Designing a minibinder against an ImmA/IrrE family metallo-endopeptidase

The target is an ImmA/IrrE family metallo-endopeptidase from Nocardiaceae, possibly a single domain of the full protein. Its binding site combines a helical face, where hydrophobic patches lie among charged residues, with a neighbouring set of short beta strands.

Target sequence: MRAAWTTDGIYLDRALGQAARRCALTHEIVHLERGPVPRNPVLAAAEERIVADIAARRLIPLRSLLDAFMWAKPTNHHDLADELWVDVPTLRIRLSGLDRHEVAELNRAIDRRWPWHID

Starting binder, 88 residues: RRTREEMAAELVEQAMRLSERLRRAGASGEPESPPEDFGPEAFVLPPLAGGEAFDPEALFPLLPPDASEESIRRARRRIERVRRRLAR

In silico complex, binder last:
Amino acid sequence: MRAAWTTDGIYLDRALGQAARRCALTHEIVHLERGPVPRNPVLAAAEERIVADIAARRLIPLRSLLDAFMWAKPTNHHDLADELWVDVPTLRIRLSGLDRHEVAELNRAIDRRWPWHID
Amino acid sequence: RRTREEMAAELVEQAMRLSERLRRAGASGEPESPPEDFGPEAFVLPPLAGGEAFDPEALFPLLPPDASEESIRRARRRIERVRRRLAR
Repeated sequence: MRAAWTTDGIYLDRALGQAARRCALTHEIVHLERGPVPRNPVLAAAEERIVADIAARRLIPLRSLLDAFMWAKPTNHHDLADELWVDVPTLRIRLSGLDRHEVAELNRAIDRRWPWHID
Repeated sequence: RRTREEMAAELVEQAMRLSERLRRAGASGEPESPPEDFGPEAFVLPPLAGGEAFDPEALFPLLPPDASEESIRRARRRIERVRRRLAR
């Protein structure tokens, strides 16, 4: 567990790098905004996915992702996550959650950046 | 393009807005017990609810360790501006 909200406050593991602390705190904030997690394990897993998706979108707006592709290859997740100041798991969640319109906009931006079809 | 200082300040603002919302709602959630498997140097941030004002400087460990003094002053001013708006 990287972070927890407790009666003494929010605990963040000091072993986390600063990007991971930012992601962990955002994740806990989203939990607190949404209220208690269901006790049923299947429903709890679904809630965790929803929380992770909301946190990833908050941390990585589409504009930020578009801008990051100007500086890091889309296939290099470590460099891309560093540019966005998130951990790699958060970046992967954001990428897996792209909708059809977001994909189209990203592809147009990549094509403008590389008009000769070089990746 | 947002700097890391600006991104940290945005996170602090989110925490401050949530703290105010929870305070107005009467702090409805039950906190978890502290995790036993946290490392020996876990950070403890102040509670977001319970009637106490949130201390934005508790989030300074999120700032880059090489942040300039001017960047820190800008972040602190932005945090204070948000605090005033929330206090009305």

All structures and outcomes here are computed rather than measured, and changes in binding reflect how a structure prediction model rates each variant's interface.

At the start, the binder's first helix runs from target Asp82 and Trp85, past Leu25, to Ile29 and Leu32. A long loop leads into a short binder strand alongside target Ile10 to Leu12, and a second helix meets target Gln18 and Arg21. Each variant is made from, and compared with, the best design so far, called the reference.

L62M, in the binder's second helix, makes the modelled interaction weaker. Leu62 rests against target Arg21, whereas the methionine variant cannot be placed reliably. A branched side chain may suit the hydrocarbon stem of that arginine better than a more flexible one.

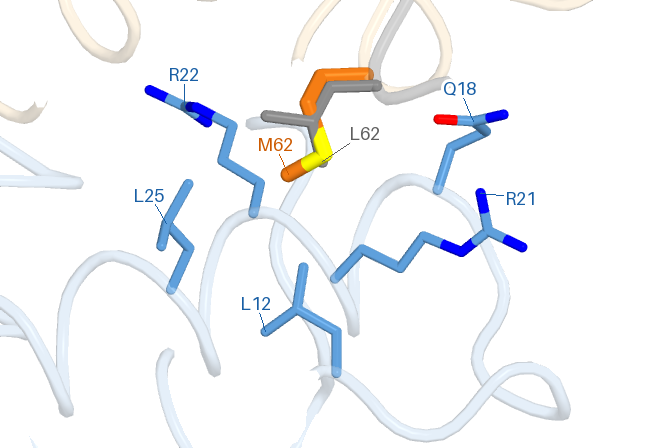
L62M near target Gln18, Arg21 and Leu25, with the old side chain in gray, the new one in orange and target residues in blue. Throughout, dashed lines are the polar contacts of just the one model drawn; a bond that most other predictions lack is treated as absent in the text.

R4I, early in the first helix, ranks lower. Binder Arg4 forms a salt bridge with target Asp82, hydrogen bonds to its backbone and lies against target Trp85. The variant's binding mode is uncertain, but an isoleucine side chain can supply neither polar interaction, which probably explains the loss.

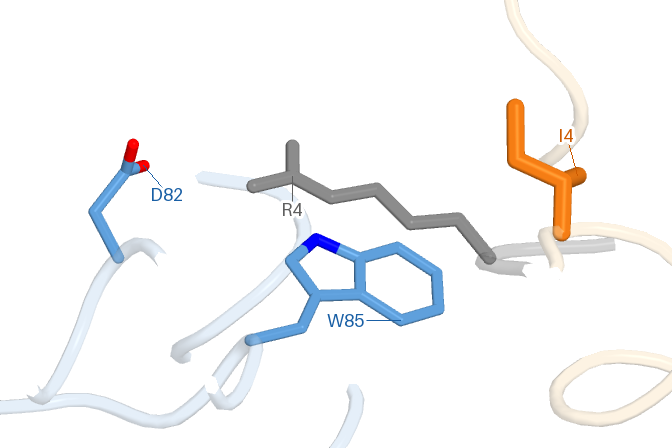
R4I overlaid on the reference pose, beside target Asp82 and Trp85.

With A8I+A42L, the modelled interaction gets weaker. Binder Ala8, in the first helix, touches target Trp85, and binder Ala42, just before the strand, touches target Tyr11. Larger side chains may crowd these rings, though the variant has no dependable placement and neither edit can be blamed alone.

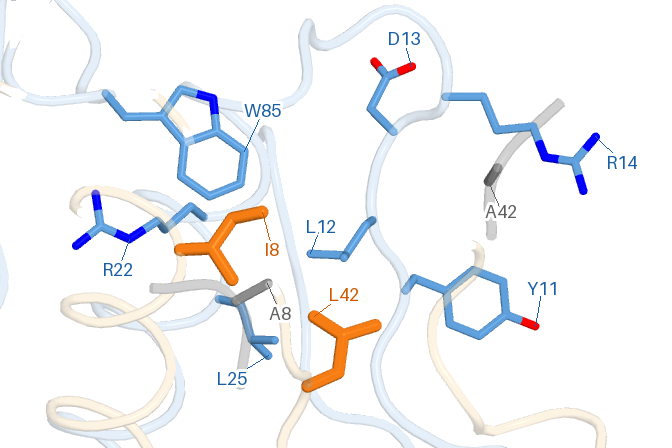
A8I+A42L overlaid on the reference pose, with target Tyr11, Arg14, Arg22 and Trp85.

The loop edit D37V ranks lower. Binder Asp37 only grazes target Met1, and the model is unsure how the valine variant docks. So slight a contact does not explain the result.

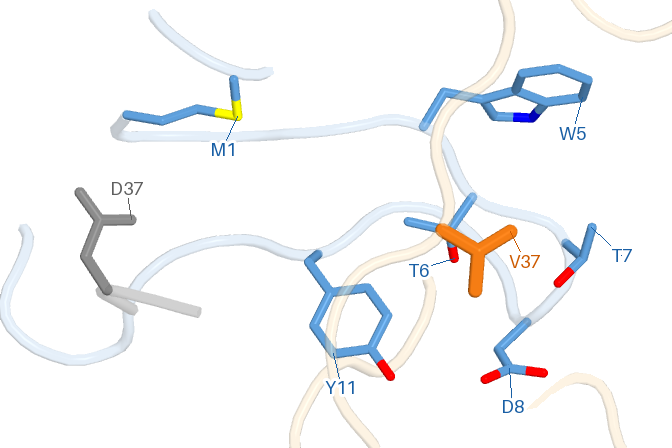
D37V overlaid on the reference pose, near target Met1, Thr6 and Tyr11.

P46I, in the binder's strand, makes the modelled interaction far stronger. Pro46 hardly reaches target Gly9, while Ile46 forms a backbone hydrogen bond with target Ile10. Proline lacks an amide hydrogen and isoleucine favors an extended backbone, so better strand pairing is the likely cause. Binder Arg1 loses touch with target Trp71, as does binder Pro47 with target Asp8. This variant becomes the reference.

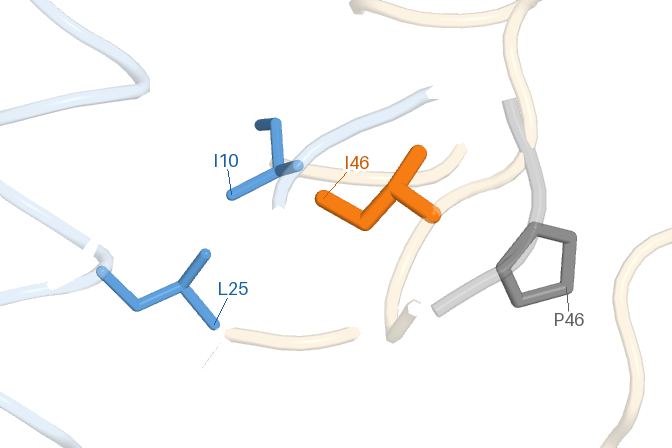
P46I beside target Ile10 and Leu25.

At the same position, I46L ranks lower. Leucine keeps the backbone bond to target Ile10 and adds packing against it, and other contacts appear, including binder Leu48 with target Leu32. The contacts therefore do not account for the drop. Isoleucine branches at its beta carbon, and the resulting preference for strands may matter more than extra packing.

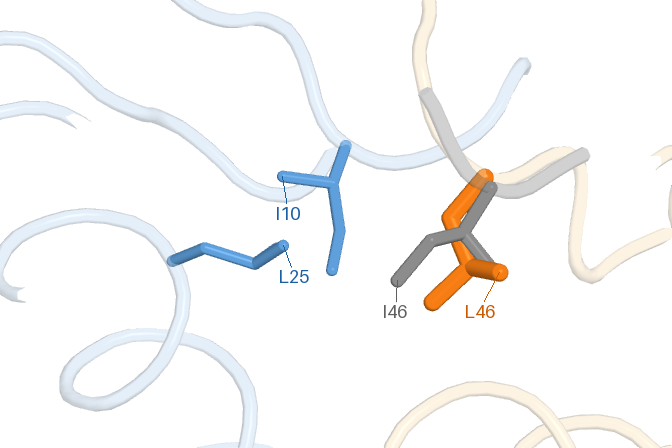
I46L beside target Ile10 and Leu25.

P40D, in the loop before the strand, weakens the modelled interaction. Neither residue holds a lasting contact with the target, but binder Pro34 comes away from target Tyr11. The rigid proline at position 40 may help shape this loop.

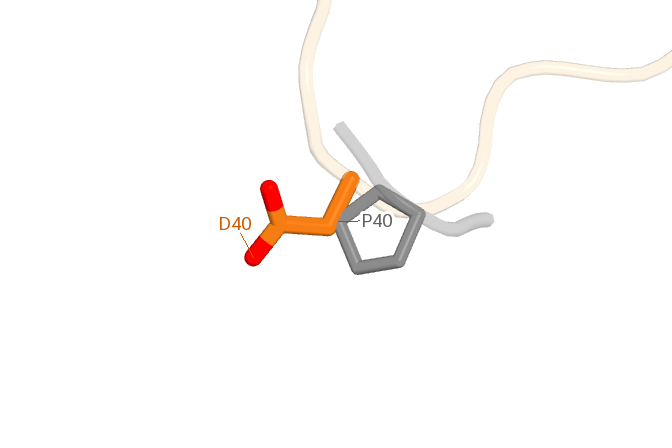
P40D, with no target residue near enough to be drawn.

L18P+D37R ranks far lower. Binder Leu18, in the first helix, sits against target Ile29, Leu32 and Glu33, while binder Asp37 now has no persistent partner. The variant finds no reliable docking position. Proline within a helix is the natural suspect, although this pair cannot separate the two effects.

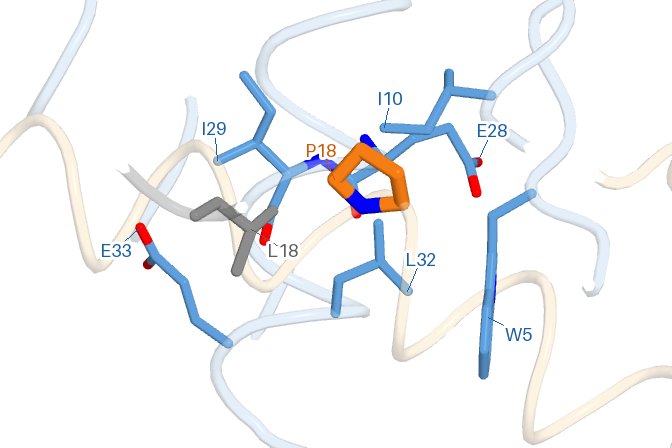
L18P overlaid on the reference pose, near target Ile29, Leu32 and Glu33.

With E32Y, in the long loop, the modelled interaction gets stronger. In the reference, binder Glu32 only brushes target Thr6 and Thr7. Tyrosine settles against target Ala4, while binder Phe38 loses contact with target Tyr11. The ring may give the loop a better surface to lay against the target's strand. The new reference carries P46I+E32Y.

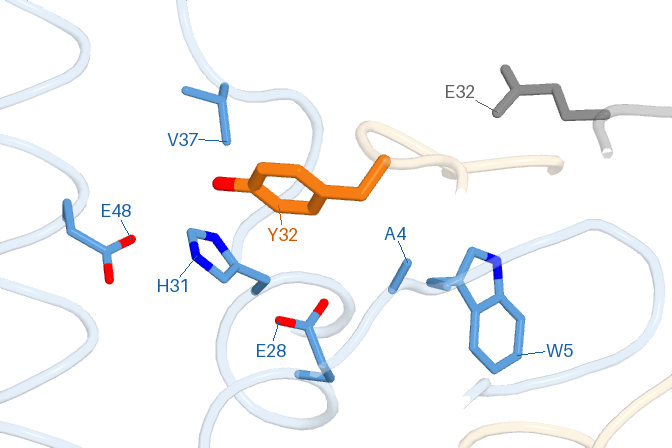
E32Y near target Ala4, Trp5 and His31, with the previous binder overlaid on the new pose.

L18P alone makes the modelled interaction far weaker. Leucine's fit against target Ile29, Leu32 and Glu33 gives way to an uncertain binding mode, so this edit is damaging even without D37R. Proline probably both distorts the helix and removes a hydrophobic anchor.

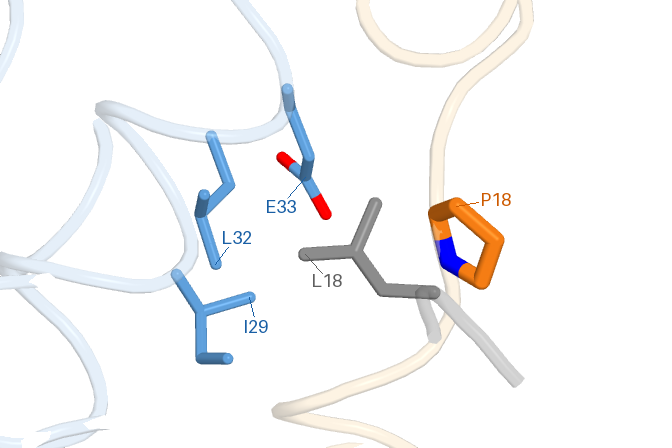
L18P with target Ile29, Leu32 and Glu33.

G29S, earlier in the long loop, ranks lower. Serine turns glycine's glancing contact with target Trp5 into closer packing, and binder Pro31, Tyr32 and Phe38 also gain contacts. These additions leave the decline unexplained, though the loop may benefit from glycine's backbone freedom in this reference.

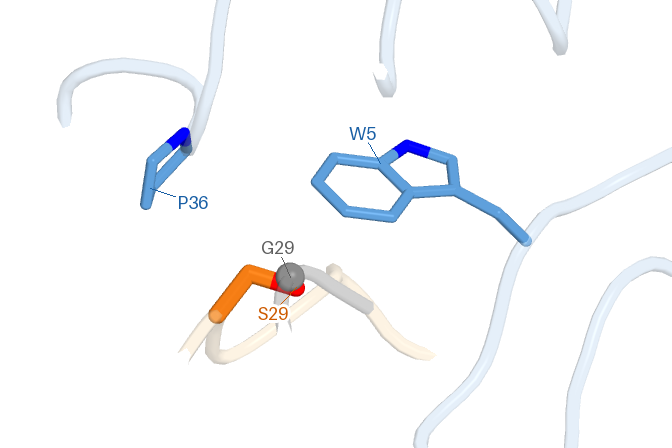
G29S near target Trp5 and Pro36.

P40D, now tried with Tyr32 present, ranks lower. Where proline has no regular partner, aspartate just reaches target Arg14, and binder Phe38 gains packing with target Met1 and Tyr11. The opposite charges come close but form no salt bridge that might offset the loss of proline's rigidity.

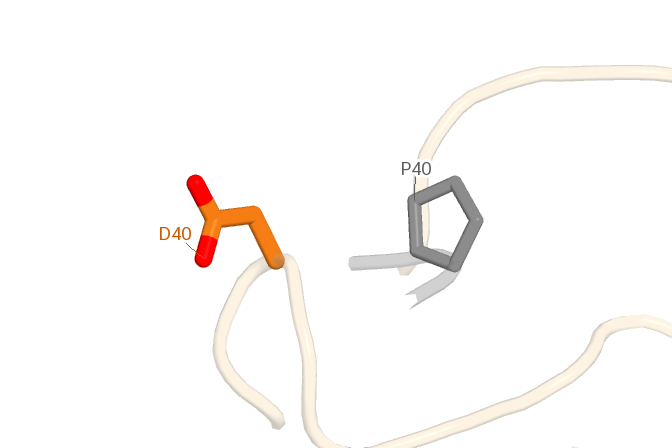
P40D, with the previous binder overlaid on the new pose and no target residue close enough to show.

For L22N+L62Y, the modelled interaction is far weaker. Binder position 22, in the first helix, trades packing against target Trp5 for a hydrogen bond to the backbone of target Leu32. Binder position 62 stays on target Arg21 but exchanges Leu25 for Arg22. The long loop gains contacts, yet hydrogen bonds disappear between binder Gln14 and target Arg58, and between binder Pro61 and target Arg21. Lost hydrophobic packing is a plausible cause, but the share of each edit is unknown.

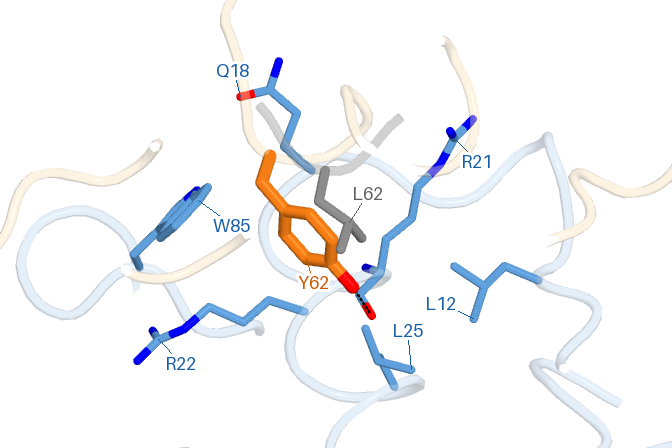
L62Y among target Arg21, Arg22, Leu25 and Trp85.

F43L, in the strand, ranks far lower. In the reference, binder Phe43 lies against target Tyr11 and Leu12, and its backbone bonds to target Arg14. Leu43 gives up these contacts and takes over the backbone pairing with target Leu12 from binder Val44. Binder Ile46 also loses its packing there. This suggests that the aromatic ring helps keep the strand in a favorable alignment.

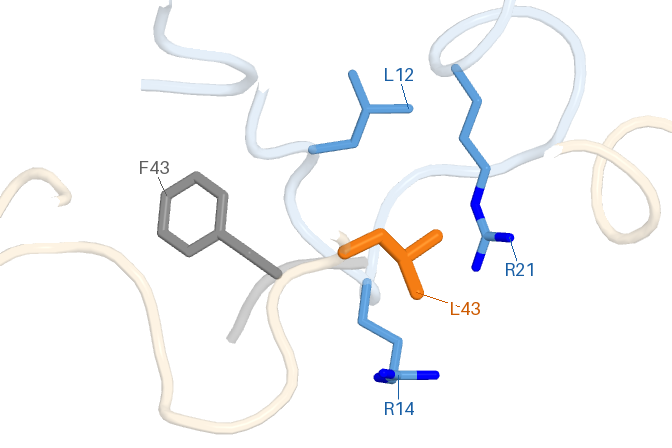
F43L near target Leu12, Arg14 and Arg21, with the previous binder overlaid on the new pose.

Y32F weakens the modelled interaction. Without its hydroxyl, the binder's ring moves from target Ala4 to Thr6 and Tyr11. Distant contacts also go, including binder Leu62 with target Leu25 and binder Pro64 with target Trp85. The hydroxyl may influence where the loop settles, although no hydrogen bond is seen for it.

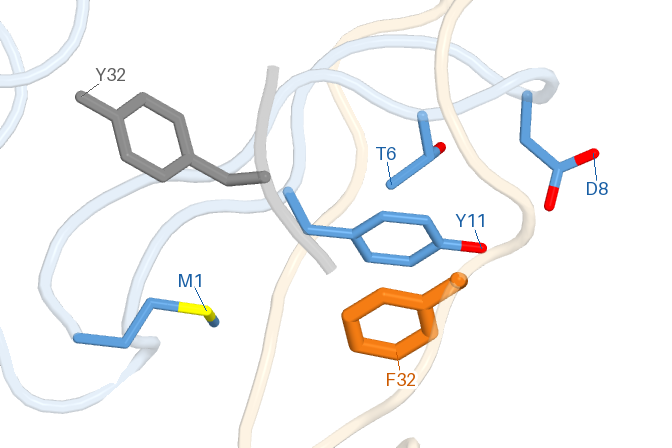
Y32F near target Thr6 and Tyr11, with the previous binder overlaid on the new pose.

P61E+P64D, in and just after the second helix, ranks higher. Binder Glu61 gives up proline's backbone hydrogen bonds to target Gln18 and Arg21, while binder Asp64 keeps the contact with target Trp85. Binder Leu62 leaves target Leu25, but binder Arg1 regains target Trp71, and binder Arg2 meets target Pro61 and bonds to the backbone of target Leu59. Removing prolines may let the binder reseat, and negative charge may suit this arginine-rich face, though no new salt bridge appears. Neither edit can be credited alone, and both join the reference.

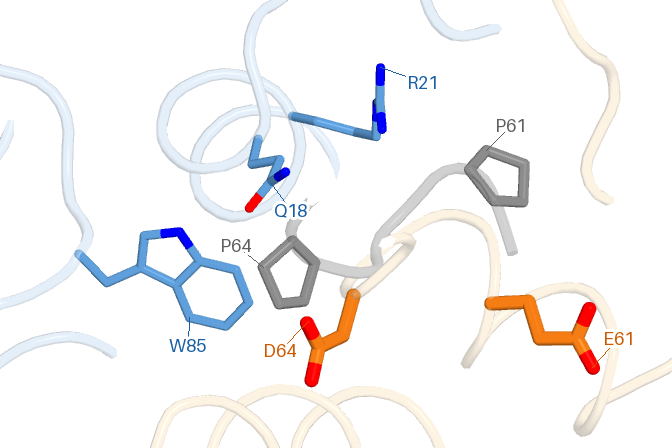
P61E+P64D with target Gln18, Arg21 and Trp85.

On this reference, P40D ranks about the same and is not kept. Proline and aspartate both hydrogen bond to target Arg14 through the backbone. With the loop held this way, the side chain may matter less than it does in the earlier references.

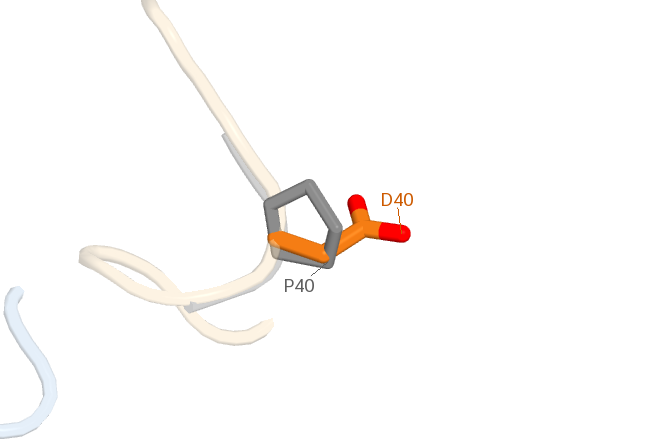
P40D, shown without target residues because none is close enough to draw.

G29S+D37E leaves the modelled interaction essentially unchanged, and the reference stays. Binder Ser29 skims target Thr7 where glycine has no lasting contact, and neither acidic residue at position 37 engages the target steadily. Binder Asp64 loses contact with target Trp85, with no evident net cost.

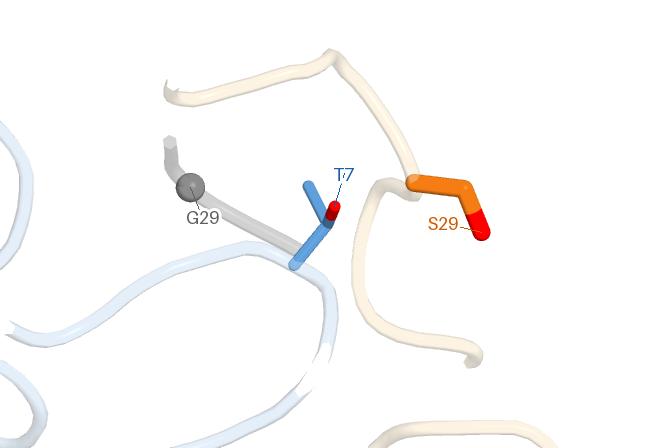
G29S near target Thr7, with the previous binder overlaid on the new pose.

The best design overall carries E32Y+P46I+P61E+P64D. It ranks far higher than the start, and its interface is predicted with confidence.

Final binder: RRTREEMAAELVEQAMRLSERLRRAGASGEPYSPPEDFGPEAFVLIPLAGGEAFDPEALFELLDPDASEESIRRARRRIERVRRRLAR

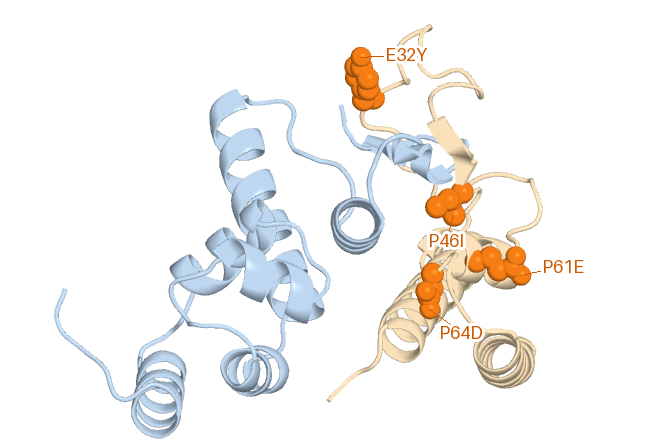
The whole final complex, with the target in pale blue, the binder in pale orange and the side chains changed from the start as orange spheres.

The predictions favor a binder that pairs a strand with target Ile10 to Leu12 while laying a helix across the adjoining face. In the strand, binder Val44 and Ile46 make backbone bonds. Position 46 does best with isoleucine, ahead of proline or leucine, and position 43 does far better with aromatic phenylalanine than with leucine.

Along the first helix, the favored design keeps Arg4 at target Asp82 and Trp85, and hydrophobic Leu18 at target Ile29 and Leu32. Binder Met7 on target Trp85, Leu11 on target Leu25 and Gln14 on target Arg58 appear in both the starting and final models but are untested. Elsewhere in the binder, the predictions prefer leucine at 62, the acidic pair Glu61 and Asp64, and tyrosine at 32, even though that tyrosine has no steady contact in the final model.

They argue against proline at binder position 18 or 46, and against exchanging Arg4 or Asp37 for the branched hydrophobic residues tried. Small Ala8 and Ala42 and hydrophobic Leu22 are sensible to retain, although that evidence comes only from paired edits. The substitutions tried at loop positions 29, 37 and 40 bring no predicted gain, and extra contacts alone are a poor guide to how a variant ranks.